Interviewer: The target is a flavin reductase family protein from Streptomyces: MRHFPTGVTVLTTNGPAGPHGMTANAFMSVSLHPPTALAAVHHDTVTHGILRTVSGFTVNILAADQTELALLFARSNPAEDPFRRTPWRPSPVTGNPVLTQSLAVLDCHLRQRVTVADHTLVIGTVTDARVQRPEADPMVFSRRTFQTVTKAPGPG

The starting minibinder is: GAEERYERRMAELEAAWARVARGFAGLVRLALRNGSLSKKEHAALEASFIELMRIKGQIEELIANH

The two are predicted to dock like this:
């Protein structure tokens, strides 16, 4: 699948209690000057509340082999801090959390928030973009993949 | 055959996505430039977002059924 709307990402940011992340598949990269990324975040998520006060976010584009990582950040109330279960580091440019094993990273300053229906669009300018796994294929959302991620165990 | 029908339907959905996405991106650009949108512009952004999500769902269904 090309750079199409079905890509799976983990949105990460610095929350008041430390790094925070949420799996999202409503991401769009917009080719503007400067480069622009946006994510749609549902009003009912903890992430929505956190994003109200932060100055930046990172979009971690997942590789096709990262179903466990997608599941890890899809849970609303994880029993364990997901940042204890995957390698990450703060971005040297922004301080935003970066998942170091993701396929690619878009590191952003948050510029605008726009409410649309039951979502808020968080719109950021890309300050750093990095491909971390150039040989990997991107993860795409599908009904089978989503059910596997949300229902563990294993692909079904 | 089935592969040709899949590819043709996918191309149709990609074209529809691209058309709506151009308008959506223009409104995003306007929001960034002006710091706000008029009531009419906001309604247009919202409508195009809803349509993009509908097309995305159709693409996801097409992939899942293939």
């Amino acid at each position: 699948m090309r750079h199409f709307p079905t890509g799976v990402t983990v949105l990460t940011t610095n929350g008041p209690a430390g790094p925070h992340g949420m799996t999202a598949n409503a991401f769009m990269s917009v080719s503007l000057h400067p480069p622009t990324a946006l994510a749609a975040v549902h009003h009912d998520t903890v992430t929505h509340g956190i994003l109200r006060t932060v100055s930046g976010f990172t979009v971690n584009i997942l590789a096709a082999d990262q179903t466990e990582l997608a599941l890890l950040f899809a849970r609303s109330n994880p029993a364990e801090d997901p940042f204890r279960r995957t390698p990450w580091r703060p971005s040297p440019v922004t301080g935003n959390p970066v998942l170091t094993q993701s396929l690619a990273v878009l590191d952003c300053h948050l510029r605008q928030r726009v409410t649309v229906a039951d979502h808020t669009l968080v719109i950021g300018t890309v300050t750093d973009a990095r491909v971390q796994r150039p040989e990997a294929d991107p993860m795409v959302f599908s009904r089978r993949t989503f059910q596997t991620v949300t229902k563990a165990p294993g692909p079904g | 055959g089935a592969e040709e029908r899949y590819e043709r339907r996918m191309a149709e959905l990609e074209a529809a996505w691209a058309r709506v996405a151009r308008g959506f991106a223009g409104l995003v650009r306007l929001a960034l430039r002006n710091g706000s949108l008029s009531k009419k512009e906001h309604a247009a952004l919202e409508a195009s977002f809803i349509e993009l999500m509908r097309i995305k769902g159709q693409i996801e269904e097409l992939i899942a059924n293939h």

All structures and outcomes here are computed predictions, with nothing measured in a lab.

How would you categorise the binder mutation L52E: affinity-enhancing, affinity-reducing or affinity-neutral?

Designer: Strongly affinity-reducing, by prediction. L52, in helix 2, only grazes target M28. The glutamate lies against target F27, and binder R29 loses contact with target L32. A charge is probably costly in such nonpolar surroundings, and the starting design remains the parent sequence.

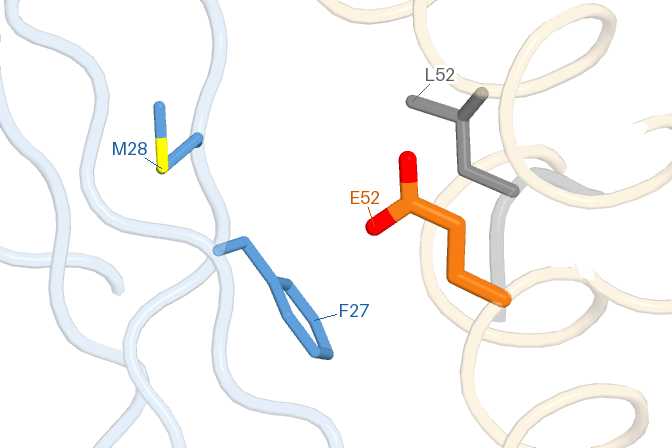
L52E is shown with target F27 and M28, with the old side chain gray, the new one orange and target residues blue. Here and below, any dashes link polar atoms that lie close in one sampled model; the discussion ignores those that don't recur across predictions.

Interviewer: Does L45W favour or disfavour binding?

Designer: It is predicted to disfavour binding heavily. L45, in helix 2, rests against target V114 and V116, whereas the tryptophan design has no reliable placement on the target. Its contacts are therefore unknown, though the ring may be too bulky for a site that suits leucine.

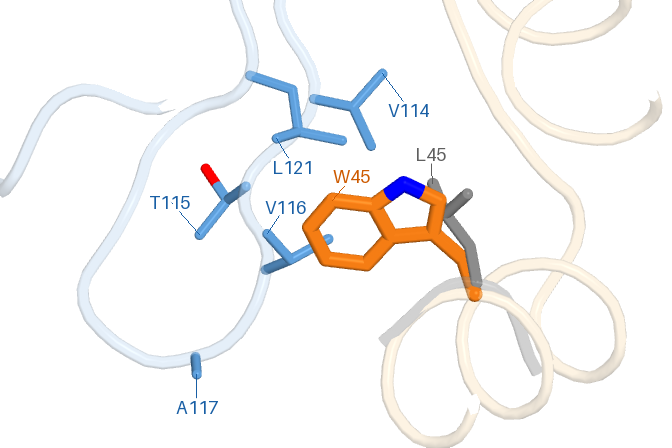
L45W is laid onto the parent's pose, beside target V114, T115, V116, A117 and L121.

Interviewer: Does the A31L design bind more tightly than the parent sequence?

Designer: Yes, it is predicted to bind more tightly. A31, in helix 1, hardly reaches target Q112, while leucine meets both Q112 and V114. The added nonpolar surface may help in this background, although binder V28 loses contact with target L38. A31L is carried forward.

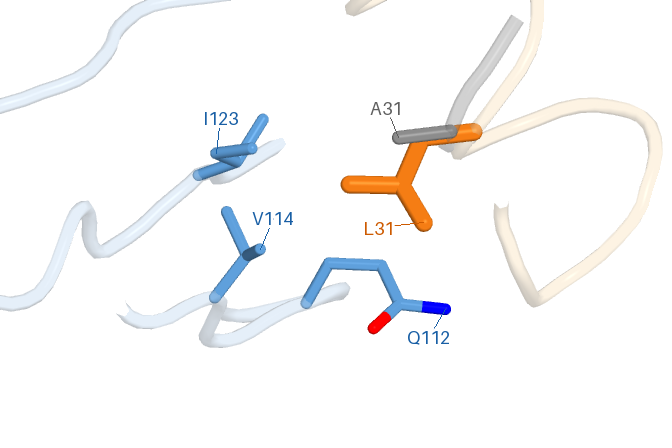
A31L is shown with target Q112, V114 and I123.

Interviewer: Does G23P reduce binding?

Designer: No, it increases predicted binding. Neither residue at this helix 1 position makes a lasting target contact. Over in helix 2, however, I59 gains contact with target T6, and E60 forms a salt bridge with target R143. Proline restricts the backbone far more than glycine, so it may adjust how the helices sit. G23P joins the parent sequence.

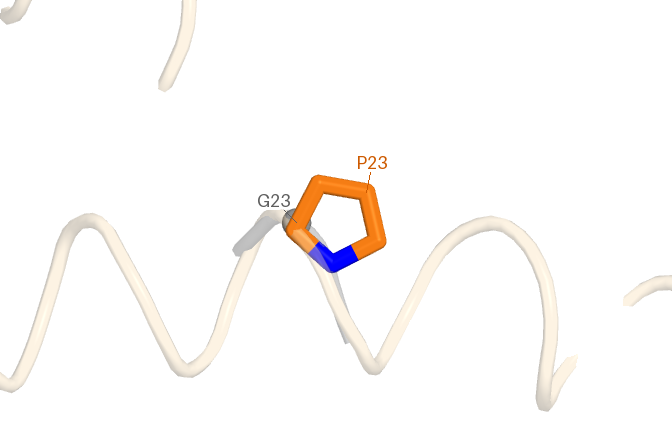
G23P is shown with no target residue near enough to draw.

Interviewer: Which category does A25K fall into?

Designer: Affinity-enhancing, as modelled. A25, in helix 1, just brushes target V30. Lysine extends along target M28 and V30 and hydrogen-bonds to the backbone of S29, suggesting that this strand suits a long side chain with a polar tip. Binder W17, V28 and I63 also gain contacts with target M28, L38 and V140, respectively. The parent sequence now carries G23P/A25K/A31L.

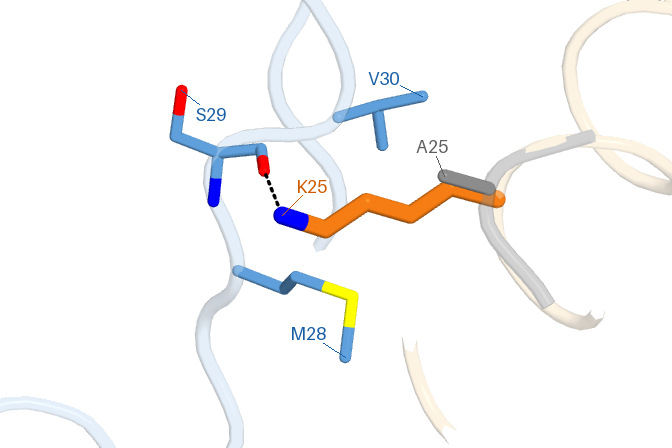
A25K is shown with target M28, S29 and V30.

Interviewer: Does the reversion L31A favour or disfavour binding?

Designer: It does neither in the prediction. Alanine gives up leucine's packing against target Q112 and V114, keeping only a faint touch on Q112, and binder L32 also loses Q112. The contacts don't explain why leucine helps earlier yet is dispensable here; perhaps the other two mutations compensate. The parent sequence keeps L31.

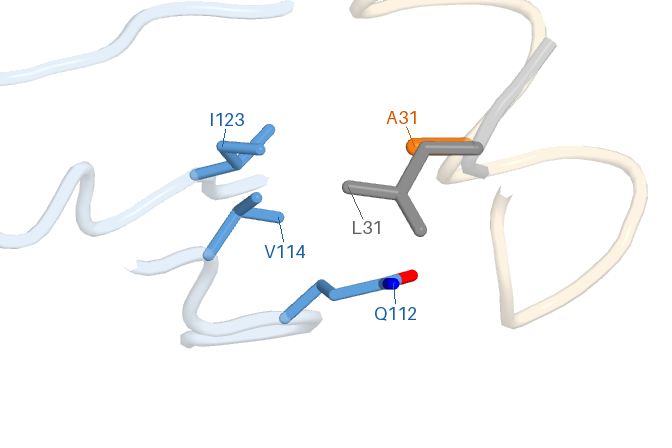
L31A is shown with target Q112, V114 and I123.

Interviewer: Does the E60Q design bind more tightly than the parent sequence?

Designer: No, predicted binding is essentially unchanged. E60, in helix 2, hydrogen-bonds to target N25 and leans on F141. Glutamine keeps F141 and adds target T6 but loses that bond, while binder A64 loses its backbone bond to target R144. The negative charge seems unnecessary, but E60 stays.

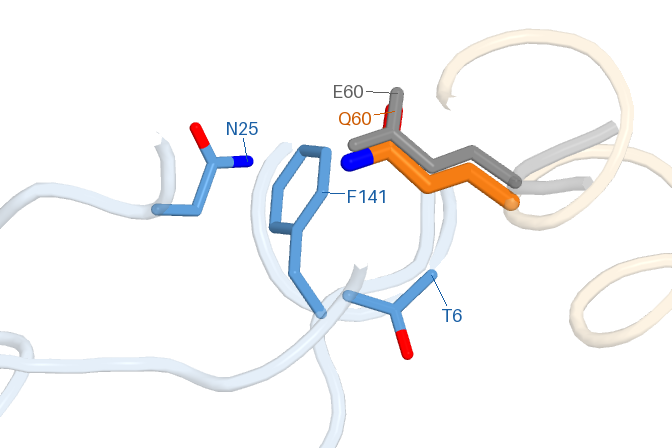
E60Q is shown with target T6, N25 and F141.

Interviewer: Does I63M reduce binding?

Designer: No, computed binding holds. Near the end of helix 2, either side chain sits against target T6 and V140, so one hydrophobic residue apparently stands in for the other. Binder G57 gains a backbone hydrogen bond to target R143 without evident benefit, and I63 is retained.

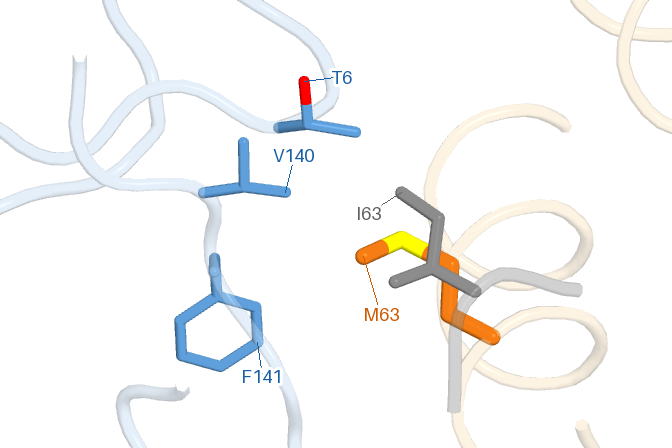
I63M is shown with target T6, V140 and F141.

Interviewer: How would you categorise E46I?

Designer: Affinity-reducing, by prediction. E46, in helix 2, lies against target V116 and A117 and hydrogen-bonds to the A117 backbone. Isoleucine keeps only V116, and binder I50 loses A117 as well. A hydrocarbon side chain cannot replace that hydrogen bond, which probably accounts for the decline. The mutation is dropped.

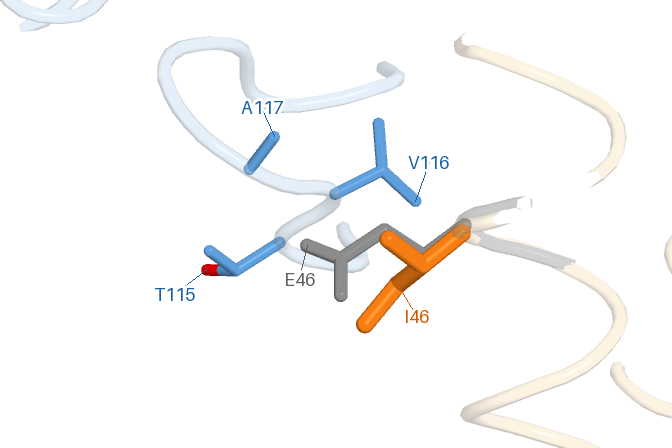
E46I is shown with target T115, V116 and A117.

Interviewer: Does K25Q favour or disfavour binding?

Designer: It is expected to do neither. Glutamine reproduces lysine's packing along target M28 and V30 and its hydrogen bond to the S29 backbone. This suggests that reach and hydrogen bonding matter more here than positive charge. K25 remains in the parent sequence.

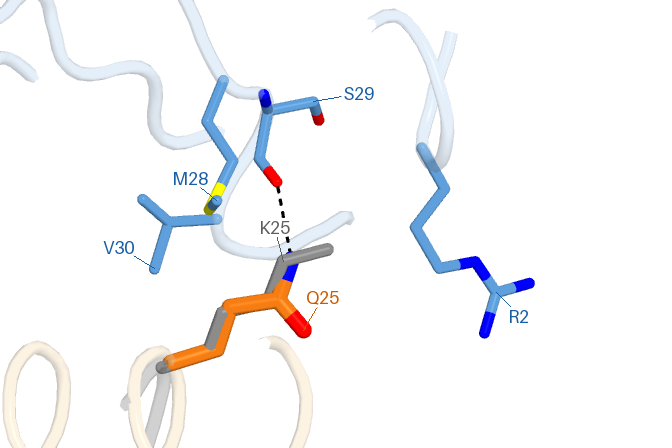
K25Q is shown with target R2, M28, S29 and V30.

Interviewer: Does I59M give tighter binding than the parent sequence?

Designer: No, modelled binding is about the same. I59, in helix 2, contacts target P5, and the more flexible methionine reaches both P5 and T6. Covering more of this target loop brings no clear advantage, so I59 stays.

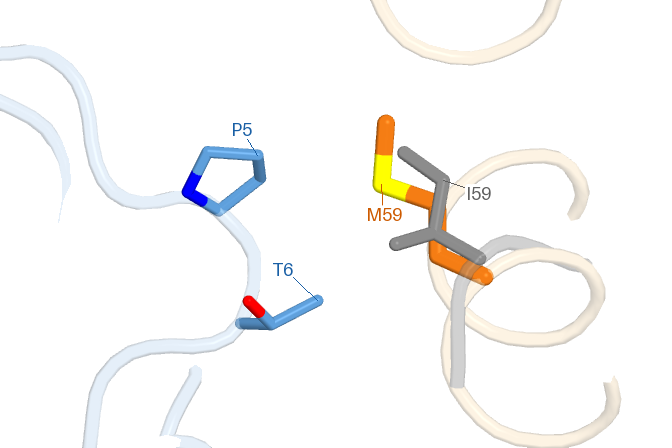
I59M is shown with target P5 and T6.

Interviewer: Does L45E reduce binding?

Designer: Yes, it sharply reduces predicted binding. Where leucine nestles against target V114 and V116, glutamate scarcely meets either, and binder I63 loses target V140. The valine side chains offer a carboxylate nothing in exchange for the water it would shed. Together with L45W, this suggests that both size and nonpolar character matter. L45 is kept.

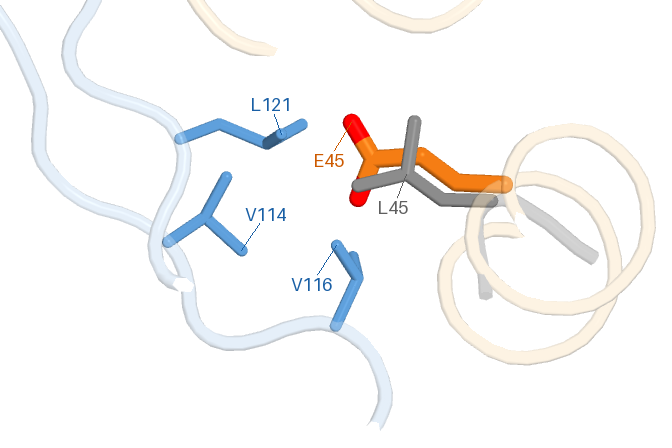
L45E is shown with target V114, V116 and L121.

Interviewer: Is I59H affinity-enhancing, affinity-reducing or affinity-neutral?

Designer: Affinity-neutral, as computed. Histidine trades isoleucine's contact with target P5 for F4 and T6. Elsewhere, binder E14 picks up target F4, while binder I63 loses target V140. The ring may offer enough packing surface to replace isoleucine despite being more polar. The parent sequence is unchanged.

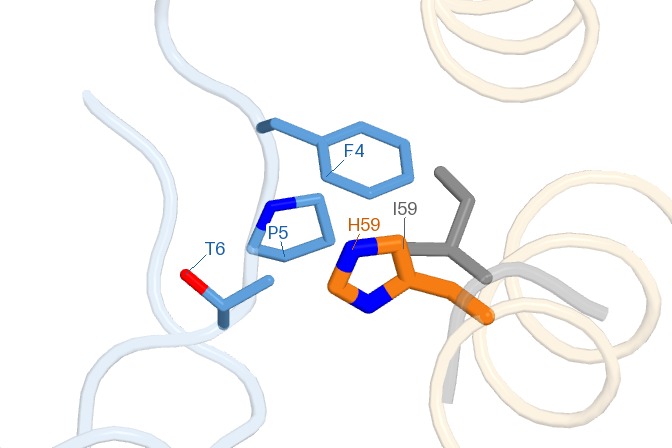
I59H is shown with target F4, P5 and T6.

Interviewer: Would you say I63K favours or disfavours binding?

Designer: Neither, according to the prediction. Lysine preserves the contact with target V140 and hydrogen-bonds to target T6, where isoleucine simply packs. Its carbon chain and amino tip seem an adequate substitute, but I63 stays.

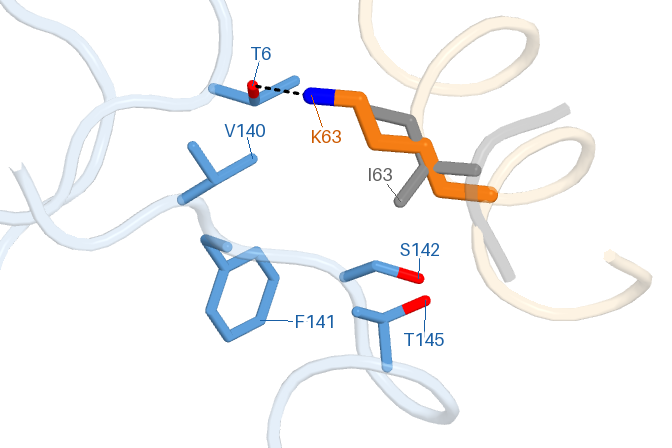
I63K is shown with target T6, V140, F141, S142 and T145.

Interviewer: Does the E14L design bind more tightly than the parent sequence?

Designer: No, predicted binding hardly differs. E14, in helix 1, forms a salt bridge with target R2 in the starting design but only skims it in the current parent. Leucine contacts target P5 instead, so there is probably little to lose and little gained. The mutation is not carried forward.

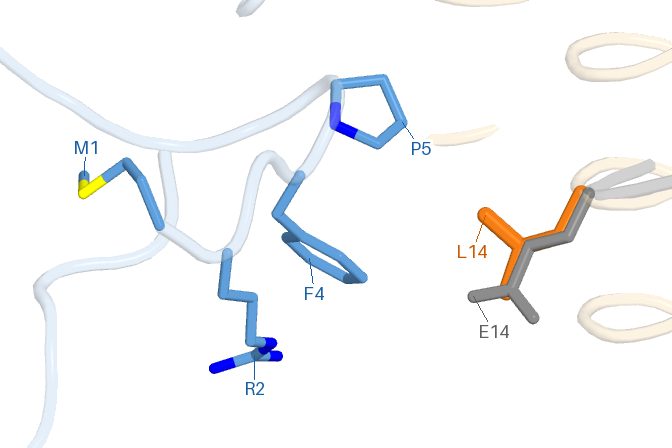
E14L is shown with target M1, R2, F4 and P5.

Interviewer: Does A64I reduce binding?

Designer: No, modelled binding holds. A64, late in helix 2, hydrogen-bonds through its backbone to target R144. With isoleucine, that bond moves to R143 and the side chain meets target F141 and F146. Binder I63 shifts from target V140 to F141, and binder E61 loses its salt bridge with target R143. These gains and losses may cancel, and A64 remains.

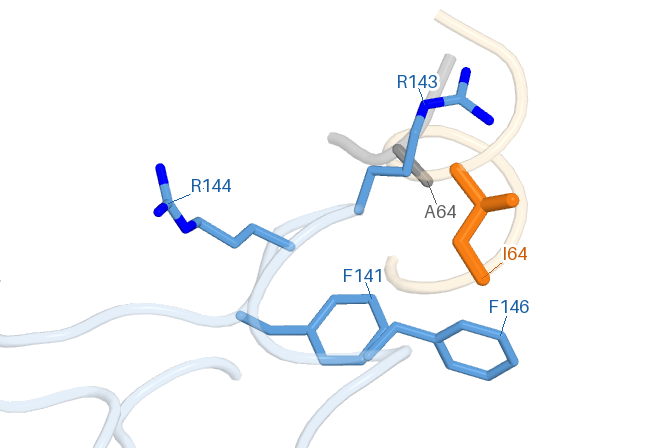
A64I is shown with target F141, R143, R144 and F146.

Interviewer: How would you categorise I59N?

Designer: Affinity-reducing, in the prediction. Asparagine contacts target F4 in place of P5. Binder F24, F49 and L52 all gain target F27, but binder V28 loses target V30, binder I63 loses target V140, and binder K56 loses a hydrogen bond to target N25. Since methionine and histidine are tolerated, being both small and polar may be the difficulty. I59 is kept.

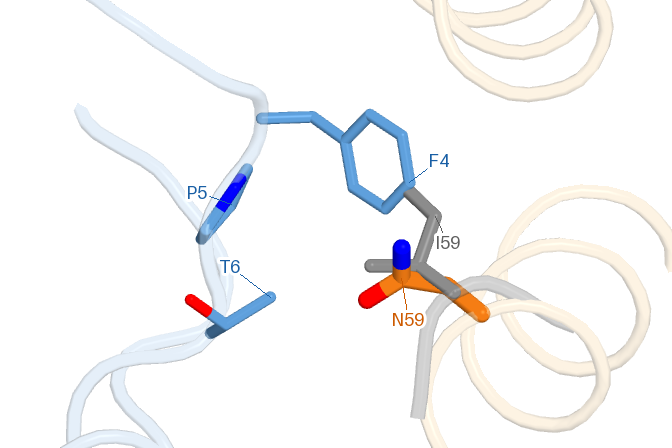
I59N is shown with target F4, P5 and T6.

Interviewer: Which design is best overall?

Designer: It is G23P/A25K/A31L, which has a confidently modelled interface and is predicted to bind far better than the starting design.

Its sequence is: GAEERYERRMAELEAAWARVARPFKGLVRLLLRNGSLSKKEHAALEASFIELMRIKGQIEELIANH

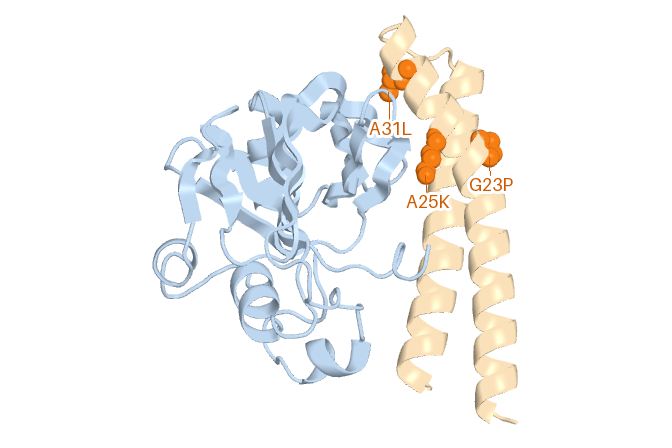
The whole final complex is shown with the target pale blue, the binder pale orange and the G23P/A25K/A31L side chains as orange spheres.

Interviewer: What does this target want from a binder?

Designer: The predictions favour a hydrophobic face laid across the target's strands. The clearest case is binder position 45, where a medium-sized nonpolar side chain suits target V114 and V116. Aromatic F24 and F49 and aliphatic V28, L31 and L32 extend that binder face over a target surface including M28, L38, V114, L121 and I123, while binder W17 covers target F4 and P5. Of those surrounding positions, only 31 is varied, and leucine's benefit there depends on the background.

They also favour polar side chains that reach the target's backbone: glutamate at binder position 46 for target A117, and lysine or glutamine at 25 for target S29. Binder H42 and K56 make similar bonds to target T115 and N25, though their importance is untested. Proline at binder position 23 helps, apparently indirectly. Binder positions 14, 60, 63 and 64 tolerate the mutations tried, and 59 accepts isoleucine, methionine or histidine.

On the binder, the predictions argue against glutamate at 45 or 52, tryptophan at 45, isoleucine in place of the hydrogen-bonding residue at 46, and asparagine at 59. New contacts alone often bring no predicted gain, so the priority is to preserve the hydrophobic face and the hydrogen bonds to the target's backbone beside it.